Mutating a nanobody against ribosomal protein L7/L12

The target is bacterial 50S ribosomal protein L7/L12: MAVAAVPGAGGGAAAGAAAAEEKTEFDVILGAAGEKKIQVIKVVRELTGLGLKEAKDLVDGAPKPVKERVTKAEADDMKKKLEEQGATVSIK

The starting binder is a 116-residue nanobody: EVQLVESGGGLVQPGRSLTLSCAASGFTIDDYVMGWYRQAPGKQRELVAAIIDDSTNYADSVKGRFTISRDNAKNSIYLQMNSLRPEDTALYYCAAKSYRSDDDYWGQGTQVTVSS

Predicted structure:
Amino acid sequence: MAVAAVPGAGGGAAAGAAAAEEKTEFDVILGAAGEKKIQVIKVVRELTGLGLKEAKDLVDGAPKPVKERVTKAEADDMKKKLEEQGATVSIK
Amino acid sequence: EVQLVESGGGLVQPGRSLTLSCAASGFTIDDYVMGWYRQAPGKQRELVAAIIDDSTNYADSVKGRFTISRDNAKNSIYLQMNSLRPEDTALYYCAAKSYRSDDDYWGQGTQVTVSS
């Protein structure tokens, strides 16, 4: 957990631990596609806008990054969609 | 030197359980997609279970019976195999696959035989 510290007279601490800055960009990694490869390819196309061949190559070459430098909410949503089709997913 | 060493295979009767272990050395498993694969005679190697972080998947044929787990402190993964059937008979391999490079690592396999 990243914690933003607040320097403050009267309000509270703004500055905290030096390593407390919140991570704002995340990478979504497709791990293993599982048995529903065609369905995973469809989701990859939806998430990335890739053509069929490019999405198939990405899934066939897993583990691979699917999207990079997205927000936490975007990464969580992408992970959920891929895992619903049986894939393993890591958010880095 | 990178190594994956499987253990825990054997001959068991249908309906029994086995636990397979895979110890990794020469790298840490944290950033790899770790998996168990199996190959029966005359068949292609198939993925049985995979894990990265807290995300897992399973082949439909083993879902509900097999559980993959990992222990980063021991740099190992495990496969708990319950309710074993003769069709689970195969050579079981541990594998580590990287999303950062083309390096895939494989163990030599451990035999599981399920027979009356």
């Amino acid at each position: 957990m990243a914690v933003a510290a607040v320097p403050g007279a009267g309000g509270g601490a703004a500055a905290g631990a030096a390593a407390a800055e919140e991570k704002t960009e995340f990478d979504v990694i497709l791990g293993a596609a599982g048995e529903k490869k065609i369905q995973v390819i469809k989701v990859v196309r939806e998430l990335t806008g890739l053509g069929l061949k490019e999405a198939k190559d990405l899934v066939d070459g897993a583990p691979k990054p699917v999207k990079e430098r997205v927000t936490k909410a975007e990464a969580d949503d992408m992970k959920k969609k891929l895992e619903e089709q049986g894939a393993t997913v890591s958010i880095k | 030197e990178v190594q994956l060493v499987e253990s825990g295979g054997g001959l068991v009767q249908p309906g029994r359980s086995l636990t397979l272990s895979c110890a990794a050395s020469g790298f840490t498993i944290d950033d790899y997609v770790m998996g168990w694969y199996r190959q029966a005679p005359g068949k292609q190697r198939e993925l049985v279970a995979a894990i990265i972080d807290d995300s897992t998947n399973y082949a439909d044929s083993v879902k509900g019976r097999f559980t993959i787990s990992r222990d980063n402190a021991k740099n190992s993964i495990y496969l708990q195999m319950n309710s074993l059937r003769p069709e689970d008979t195969a050579l079981y391999y541990c594998a580590a696959k990287s999303y950062r490079s083309d390096d895939d690592y494989w163990g030599q396999g451990t035999q599981v035989t399920v027979s009356s």

Residues are numbered sequentially along each chain, not by an antibody scheme. All structures and binding effects here are model predictions, not experimental findings.

The site consists mostly of target strands, including Ile29, Gly31, Ala32 and the stretch from Thr88 to Lys92. Loops contribute Gly34, Glu35, Pro63 and Gly86, while Lys79 and Glu83 are helical. The nanobody's CDR2 lies against Thr88 to Lys92, with CDR1 and CDR3 meeting Pro63 and Lys92. Each design is built on, and compared with, the best so far, called the incumbent.

Does Tyr99Ala make this binder stickier to the target?

Prediction: No, far less sticky. In the starting design, this CDR3 tyrosine rests against target Ile29, Pro63 and Lys92. With alanine, the nanobody has no reliable placement. A broad aromatic ring probably covers the nonpolar parts of those side chains in a way that a methyl group cannot.

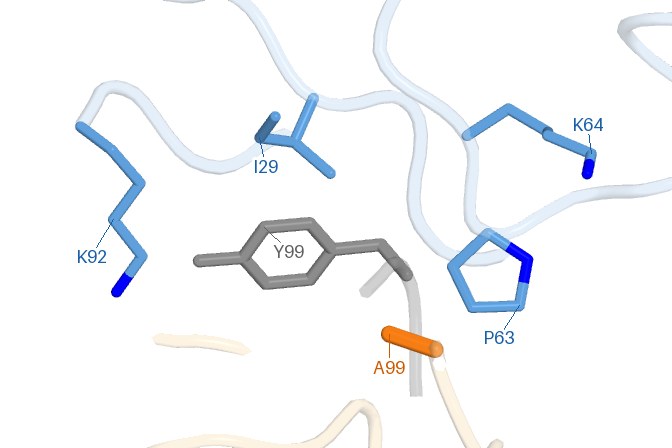
Tyr99Ala laid onto the earlier design's pose, with the old side chain gray, the new one orange, and target Ile29, Pro63, Lys64 and Lys92 blue. Dashes in these pictures mark polar contacts in a single prediction; the description keeps to bonds found in a majority of the models.

Is there any binding penalty from Ser55His?

Prediction: Yes, a large one. Ser55 in CDR2 hydrogen-bonds to target Glu83 and the backbone of Val89, while nestling against Thr88 and Val89. Histidine leaves the binding arrangement uncertain. It can form hydrogen bonds too, but its ring is probably too big for this spot.

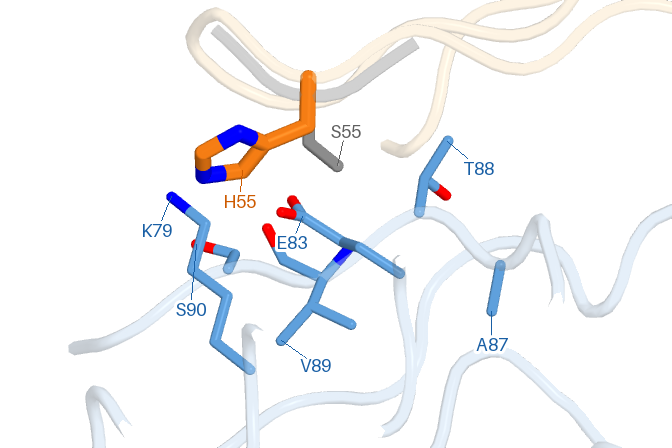
Ser55His overlaid on the earlier pose, with target Glu83, Thr88 and Val89.

What does Ser55Thr do to the bound state?

Prediction: It is strongly destabilised. Threonine retains the hydroxyl that serine offers to target Glu83 and Val89, yet no convincing complex emerges. Even an extra methyl group may crowd the strand or turn the hydroxyl away from its partners.

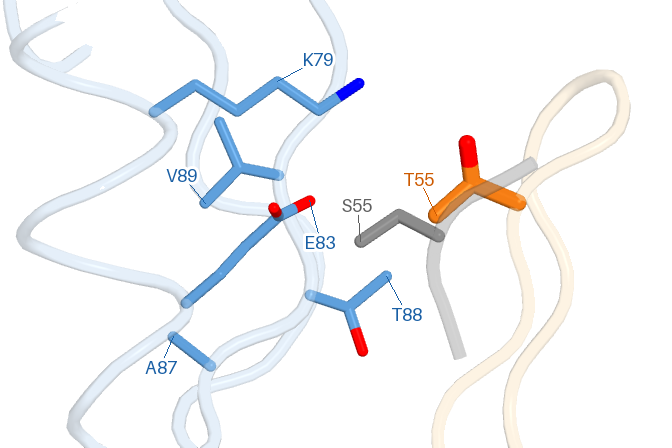
Ser55Thr beside target Glu83, Thr88 and Val89.

Does Ser55Arg give the nanobody a better grip?

Prediction: No, a much weaker one. Arginine could in principle pair with target Glu83, but the variant has no dependable pose. All three replacements are larger than serine, which suggests that a close fit matters more here than complementary charge.

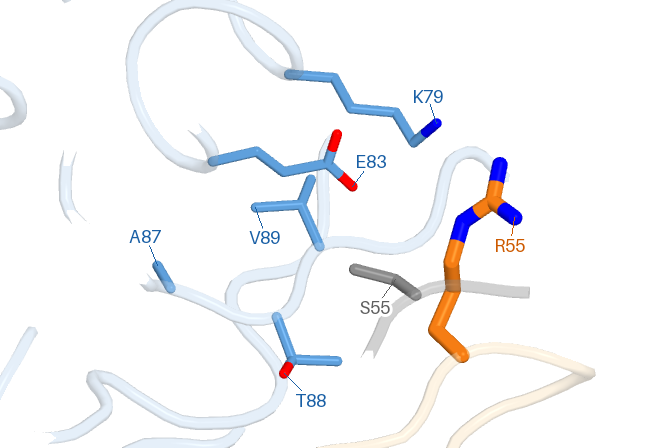
Ser55Arg near target Lys79, Glu83 and Val89.

Does Ala50His carry a binding cost?

Prediction: Yes, a heavy one. This CDR2 alanine only grazes target Ala32 and Thr88, and the histidine variant cannot be placed with confidence. Light contact need not mean spare room: the alanine may be useful simply because it is small.

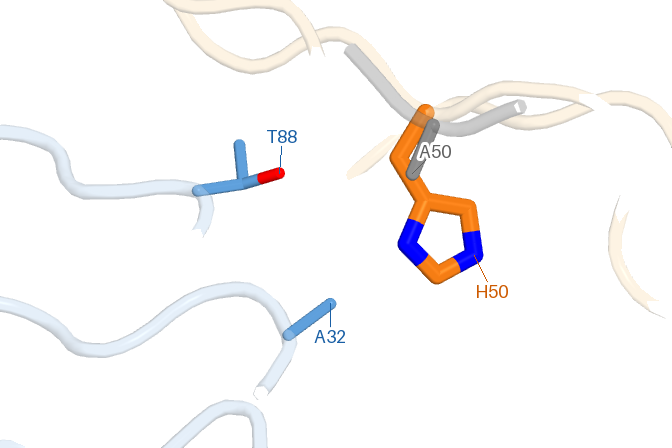
Ala50His with target Ala32 and Thr88.

How does the bound state respond to Asn57Ser?

Prediction: It is stabilised, and this design becomes the incumbent. Serine preserves the CDR2 hydrogen bond to the backbone of target Gly86 but gives up asparagine's packing against Thr88. Binder Ala59 now touches target Glu35, while binder Asp60 loses its backbone hydrogen bond to that residue. The smaller side chain may let the loop settle more easily, though these exchanges do not clearly explain the gain.

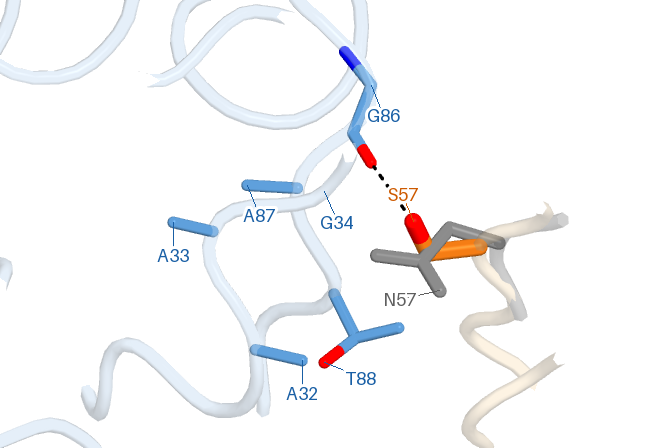
Asn57Ser beside target Gly34, Gly86 and Thr88.

Is the binder stickier with Asp54Gln/Tyr58Arg?

Prediction: No, less sticky. Binder Asp54 pairs with target Lys79 in the starting design, but has no stable partner in the incumbent, and glutamine finds none. Binder Tyr58 brushes target Glu35, whereas arginine makes no lasting contact. The backbone hydrogen bond from binder Asp60 to Glu35 returns. Added positive charge might be unwelcome near the target's lysines, but the two CDR2 mutations cannot be judged separately.

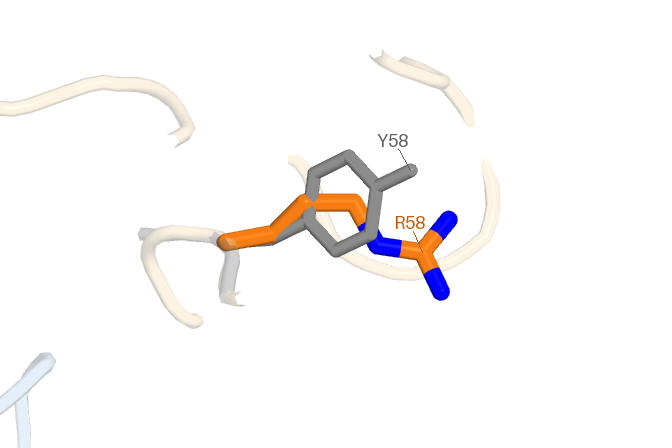
Tyr58Arg, with no target residue close enough to be drawn.

Is there a penalty for Ser57Leu/Lys97Ile?

Prediction: Yes, a severe one. In the incumbent, Ser57 bonds to the backbone of target Gly86, and Lys97 in CDR3 leans on target Pro63. The double mutant has no trustworthy pose. Leucine lacks the hydroxyl, and isoleucine replaces a flexible, charged chain with a branched one; either could be responsible.

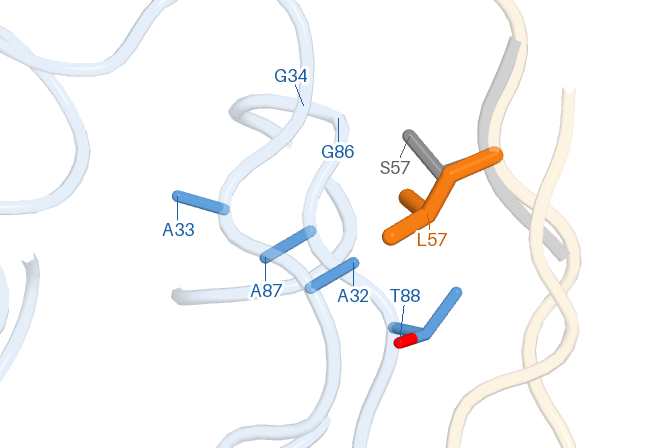
Ser57Leu superimposed on the earlier pose, near target Gly34, Gly86 and Thr88.

How does Asp54His affect the complex?

Prediction: It is destabilised. Neither side chain holds a consistent contact with the target, so direct contacts offer no explanation. Both designs that remove this aspartate fall behind, hinting that its negative charge helps near target Lys79 even without a persistent salt bridge.

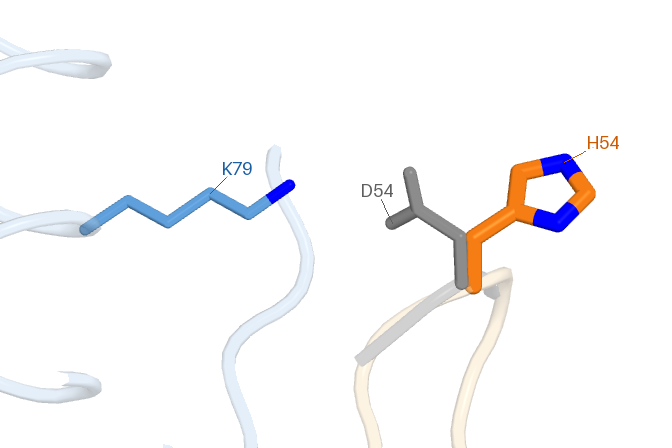
Asp54His with target Lys79.

Does Ile52His make the nanobody hold on more tightly?

Prediction: No, far less tightly. Ile52 in CDR2 lies against target Thr88 and Ser90. Histidine keeps touching Ser90 and hydrogen-bonds to it, while binder Ser57 gains packing and a hydrogen bond with target Thr88. However, binder Asp31 loses its salt bridge to target Lys92, and binder Asp53 loses its hydrogen bond to Ser90. The polar ring seems to win new contacts at the expense of more valuable ones.

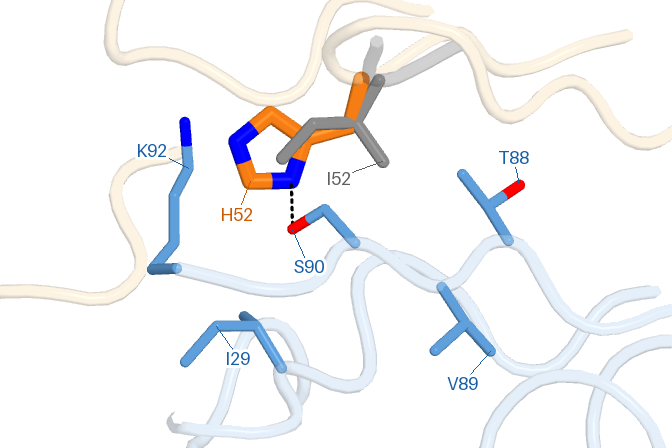
Ile52His among target Thr88, Ser90 and Lys92.

Does binding pay a price for Thr56Asn?

Prediction: Yes, a steep one. This CDR2 threonine only skims target Ala87 and Thr88, and asparagine skims just Thr88. Nearby, binder Ser57 loses its bond to target Gly86, and binder Ala59 leaves target Glu35. Threonine's branched side chain may therefore help hold its neighbours in position.

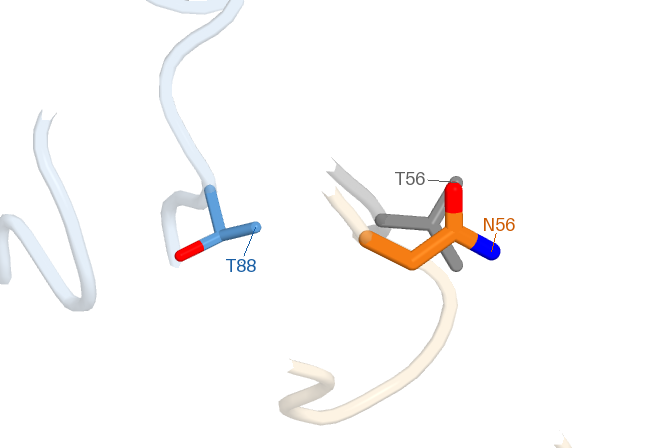
Thr56Asn next to target Thr88.

What happens to the bound state with Asp53Tyr/Thr56Ala?

Prediction: It is greatly destabilised. Asp53 in CDR2 hydrogen-bonds to target Ser90 and forms a salt bridge with Lys92, while Thr56 makes only glancing contact. The variant finds no well-defined position. Losing the charge pair is a plausible cause, but position 56 is also sensitive, so neither mutation can take sole blame.

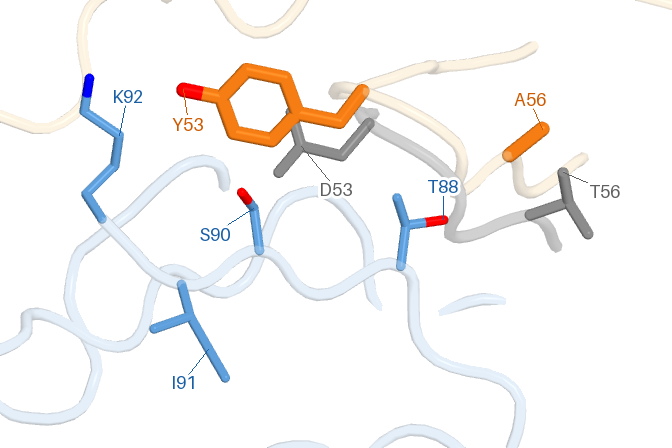
Asp53Tyr/Thr56Ala along target Thr88, Ser90, Ile91 and Lys92.

Does Val33His/Ser57Met make a stickier binder?

Prediction: No, a far less sticky one. Val33 in CDR1 sits against target Gly31 and Pro63, and histidine adds Ala32. Methionine trades serine's bond to target Gly86 for packing against Ala32, Gly34 and Thr88, while binder Ala59 loses touch with target Glu35. Burying a polar ring without a hydrogen-bond partner could outweigh the added contact, although this pair does not isolate the cause.

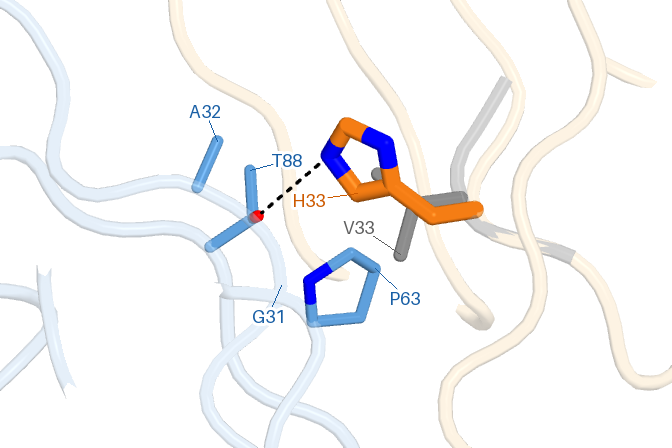
Val33His facing target Gly31, Ala32 and Pro63.

Any binding penalty from Val33Leu?

Prediction: None; it is a bonus, and Leu33 joins Ser57 in the new incumbent. Leucine keeps the contacts with target Gly31 and Pro63 and extends to Ala32. Binder Ile52 gains packing against target Val89, as does binder Asp53 against target Ser90, though binder Ala59 parts from Glu35. Histidine at 33 reaches the same target residues, which suggests that leucine's nonpolar character or shape matters as well as its reach.

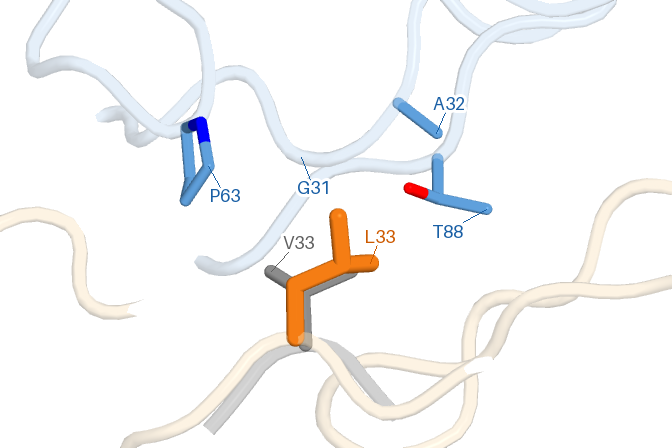
Val33Leu facing target Gly31, Ala32 and Pro63.

What is the impact of Ala59Asn/Lys97Trp on the bound state?

Prediction: It is sharply destabilised. In the incumbent, Ala59 in CDR2 hardly meets target Glu35, and Lys97 rests on target Pro63. No credible pose emerges for the variant. Tryptophan may be too bulky, but both designs that replace Lys97 carry a second mutation, so its importance remains an inference.

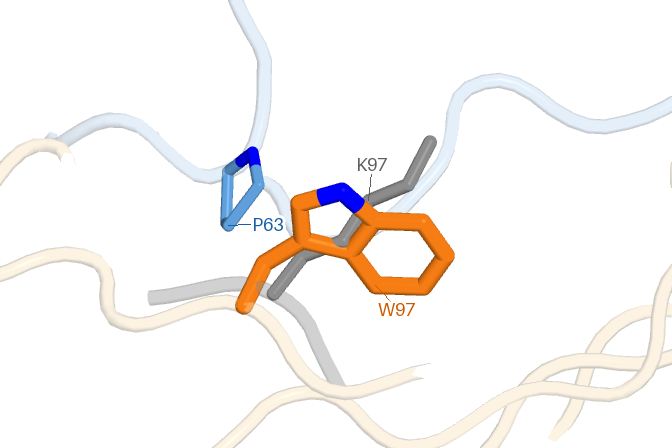
Lys97Trp beside target Pro63.

Does Ser57Met/Asp104Lys make the binder stickier?

Prediction: Yes, stickier, and both mutations are kept. Methionine exchanges the hydrogen bond to target Gly86 for packing against Gly34 and Thr88. Position 104 in CDR3 has no persistent target contact as either aspartate or lysine. The gain could come from the packing, an indirect effect of the charge reversal, or both. Since Met57 is tolerated here, His33 looks the likelier culprit in Val33His/Ser57Met, though the surrounding sequences differ.

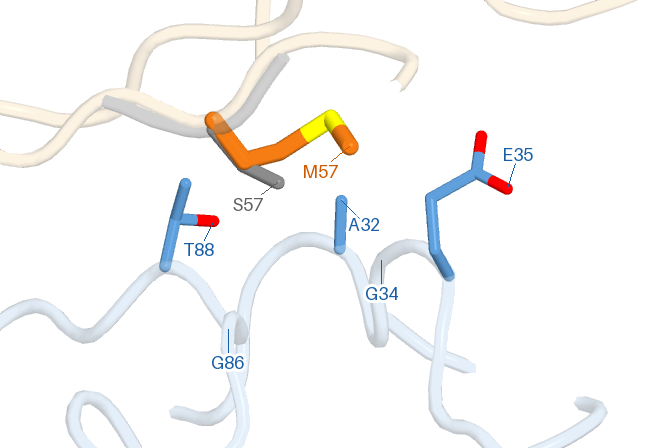
Ser57Met with target Gly34, Gly86 and Thr88.

The best design overall carries Val33Leu/Asn57Met/Asp104Lys, with position 57 reaching methionine by way of serine. Its interface is modelled with confidence, and it is predicted to bind far better than the starting nanobody.

Its sequence is: EVQLVESGGGLVQPGRSLTLSCAASGFTIDDYLMGWYRQAPGKQRELVAAIIDDSTMYADSVKGRFTISRDNAKNSIYLQMNSLRPEDTALYYCAAKSYRSDDKYWGQGTQVTVSS

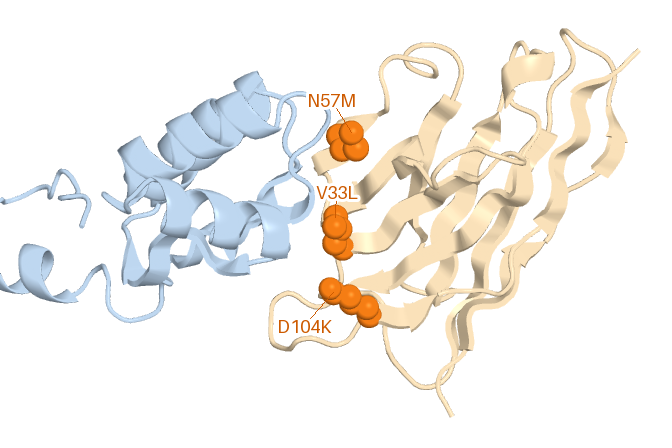
The final complex, with the target pale blue, the binder pale orange and the side chains of Val33Leu/Asn57Met/Asp104Lys as orange spheres.

For this target, the predictions favor a CDR2 fitted closely to the strand from Thr88 to Lys92. That means a small serine at binder position 55, bonding to target Glu83 and the Val89 backbone, and a nonpolar Ile52 across Thr88 to Ser90. Position 57 allows more variety, accepting a serine that bonds to target Gly86 or, alongside Leu33 and Lys104, a methionine against target Gly34 and Thr88. Around target Pro63, the preferred binder residues are an aliphatic Leu33, an aromatic Tyr99 and probably the flexible Lys97.

Acidic binder residues complement the target's lysines in the final model: Asp31 and Asp53 pair with Lys92, Asp54 with Lys79, and Asp102 with Lys64. The predictions favor keeping those charges, along with Thr56, which may support its neighbours. They argue against enlarging Ser55, trimming Tyr99 to alanine, and putting histidine at 50, 52, 54 or probably 33, even where it adds a contact.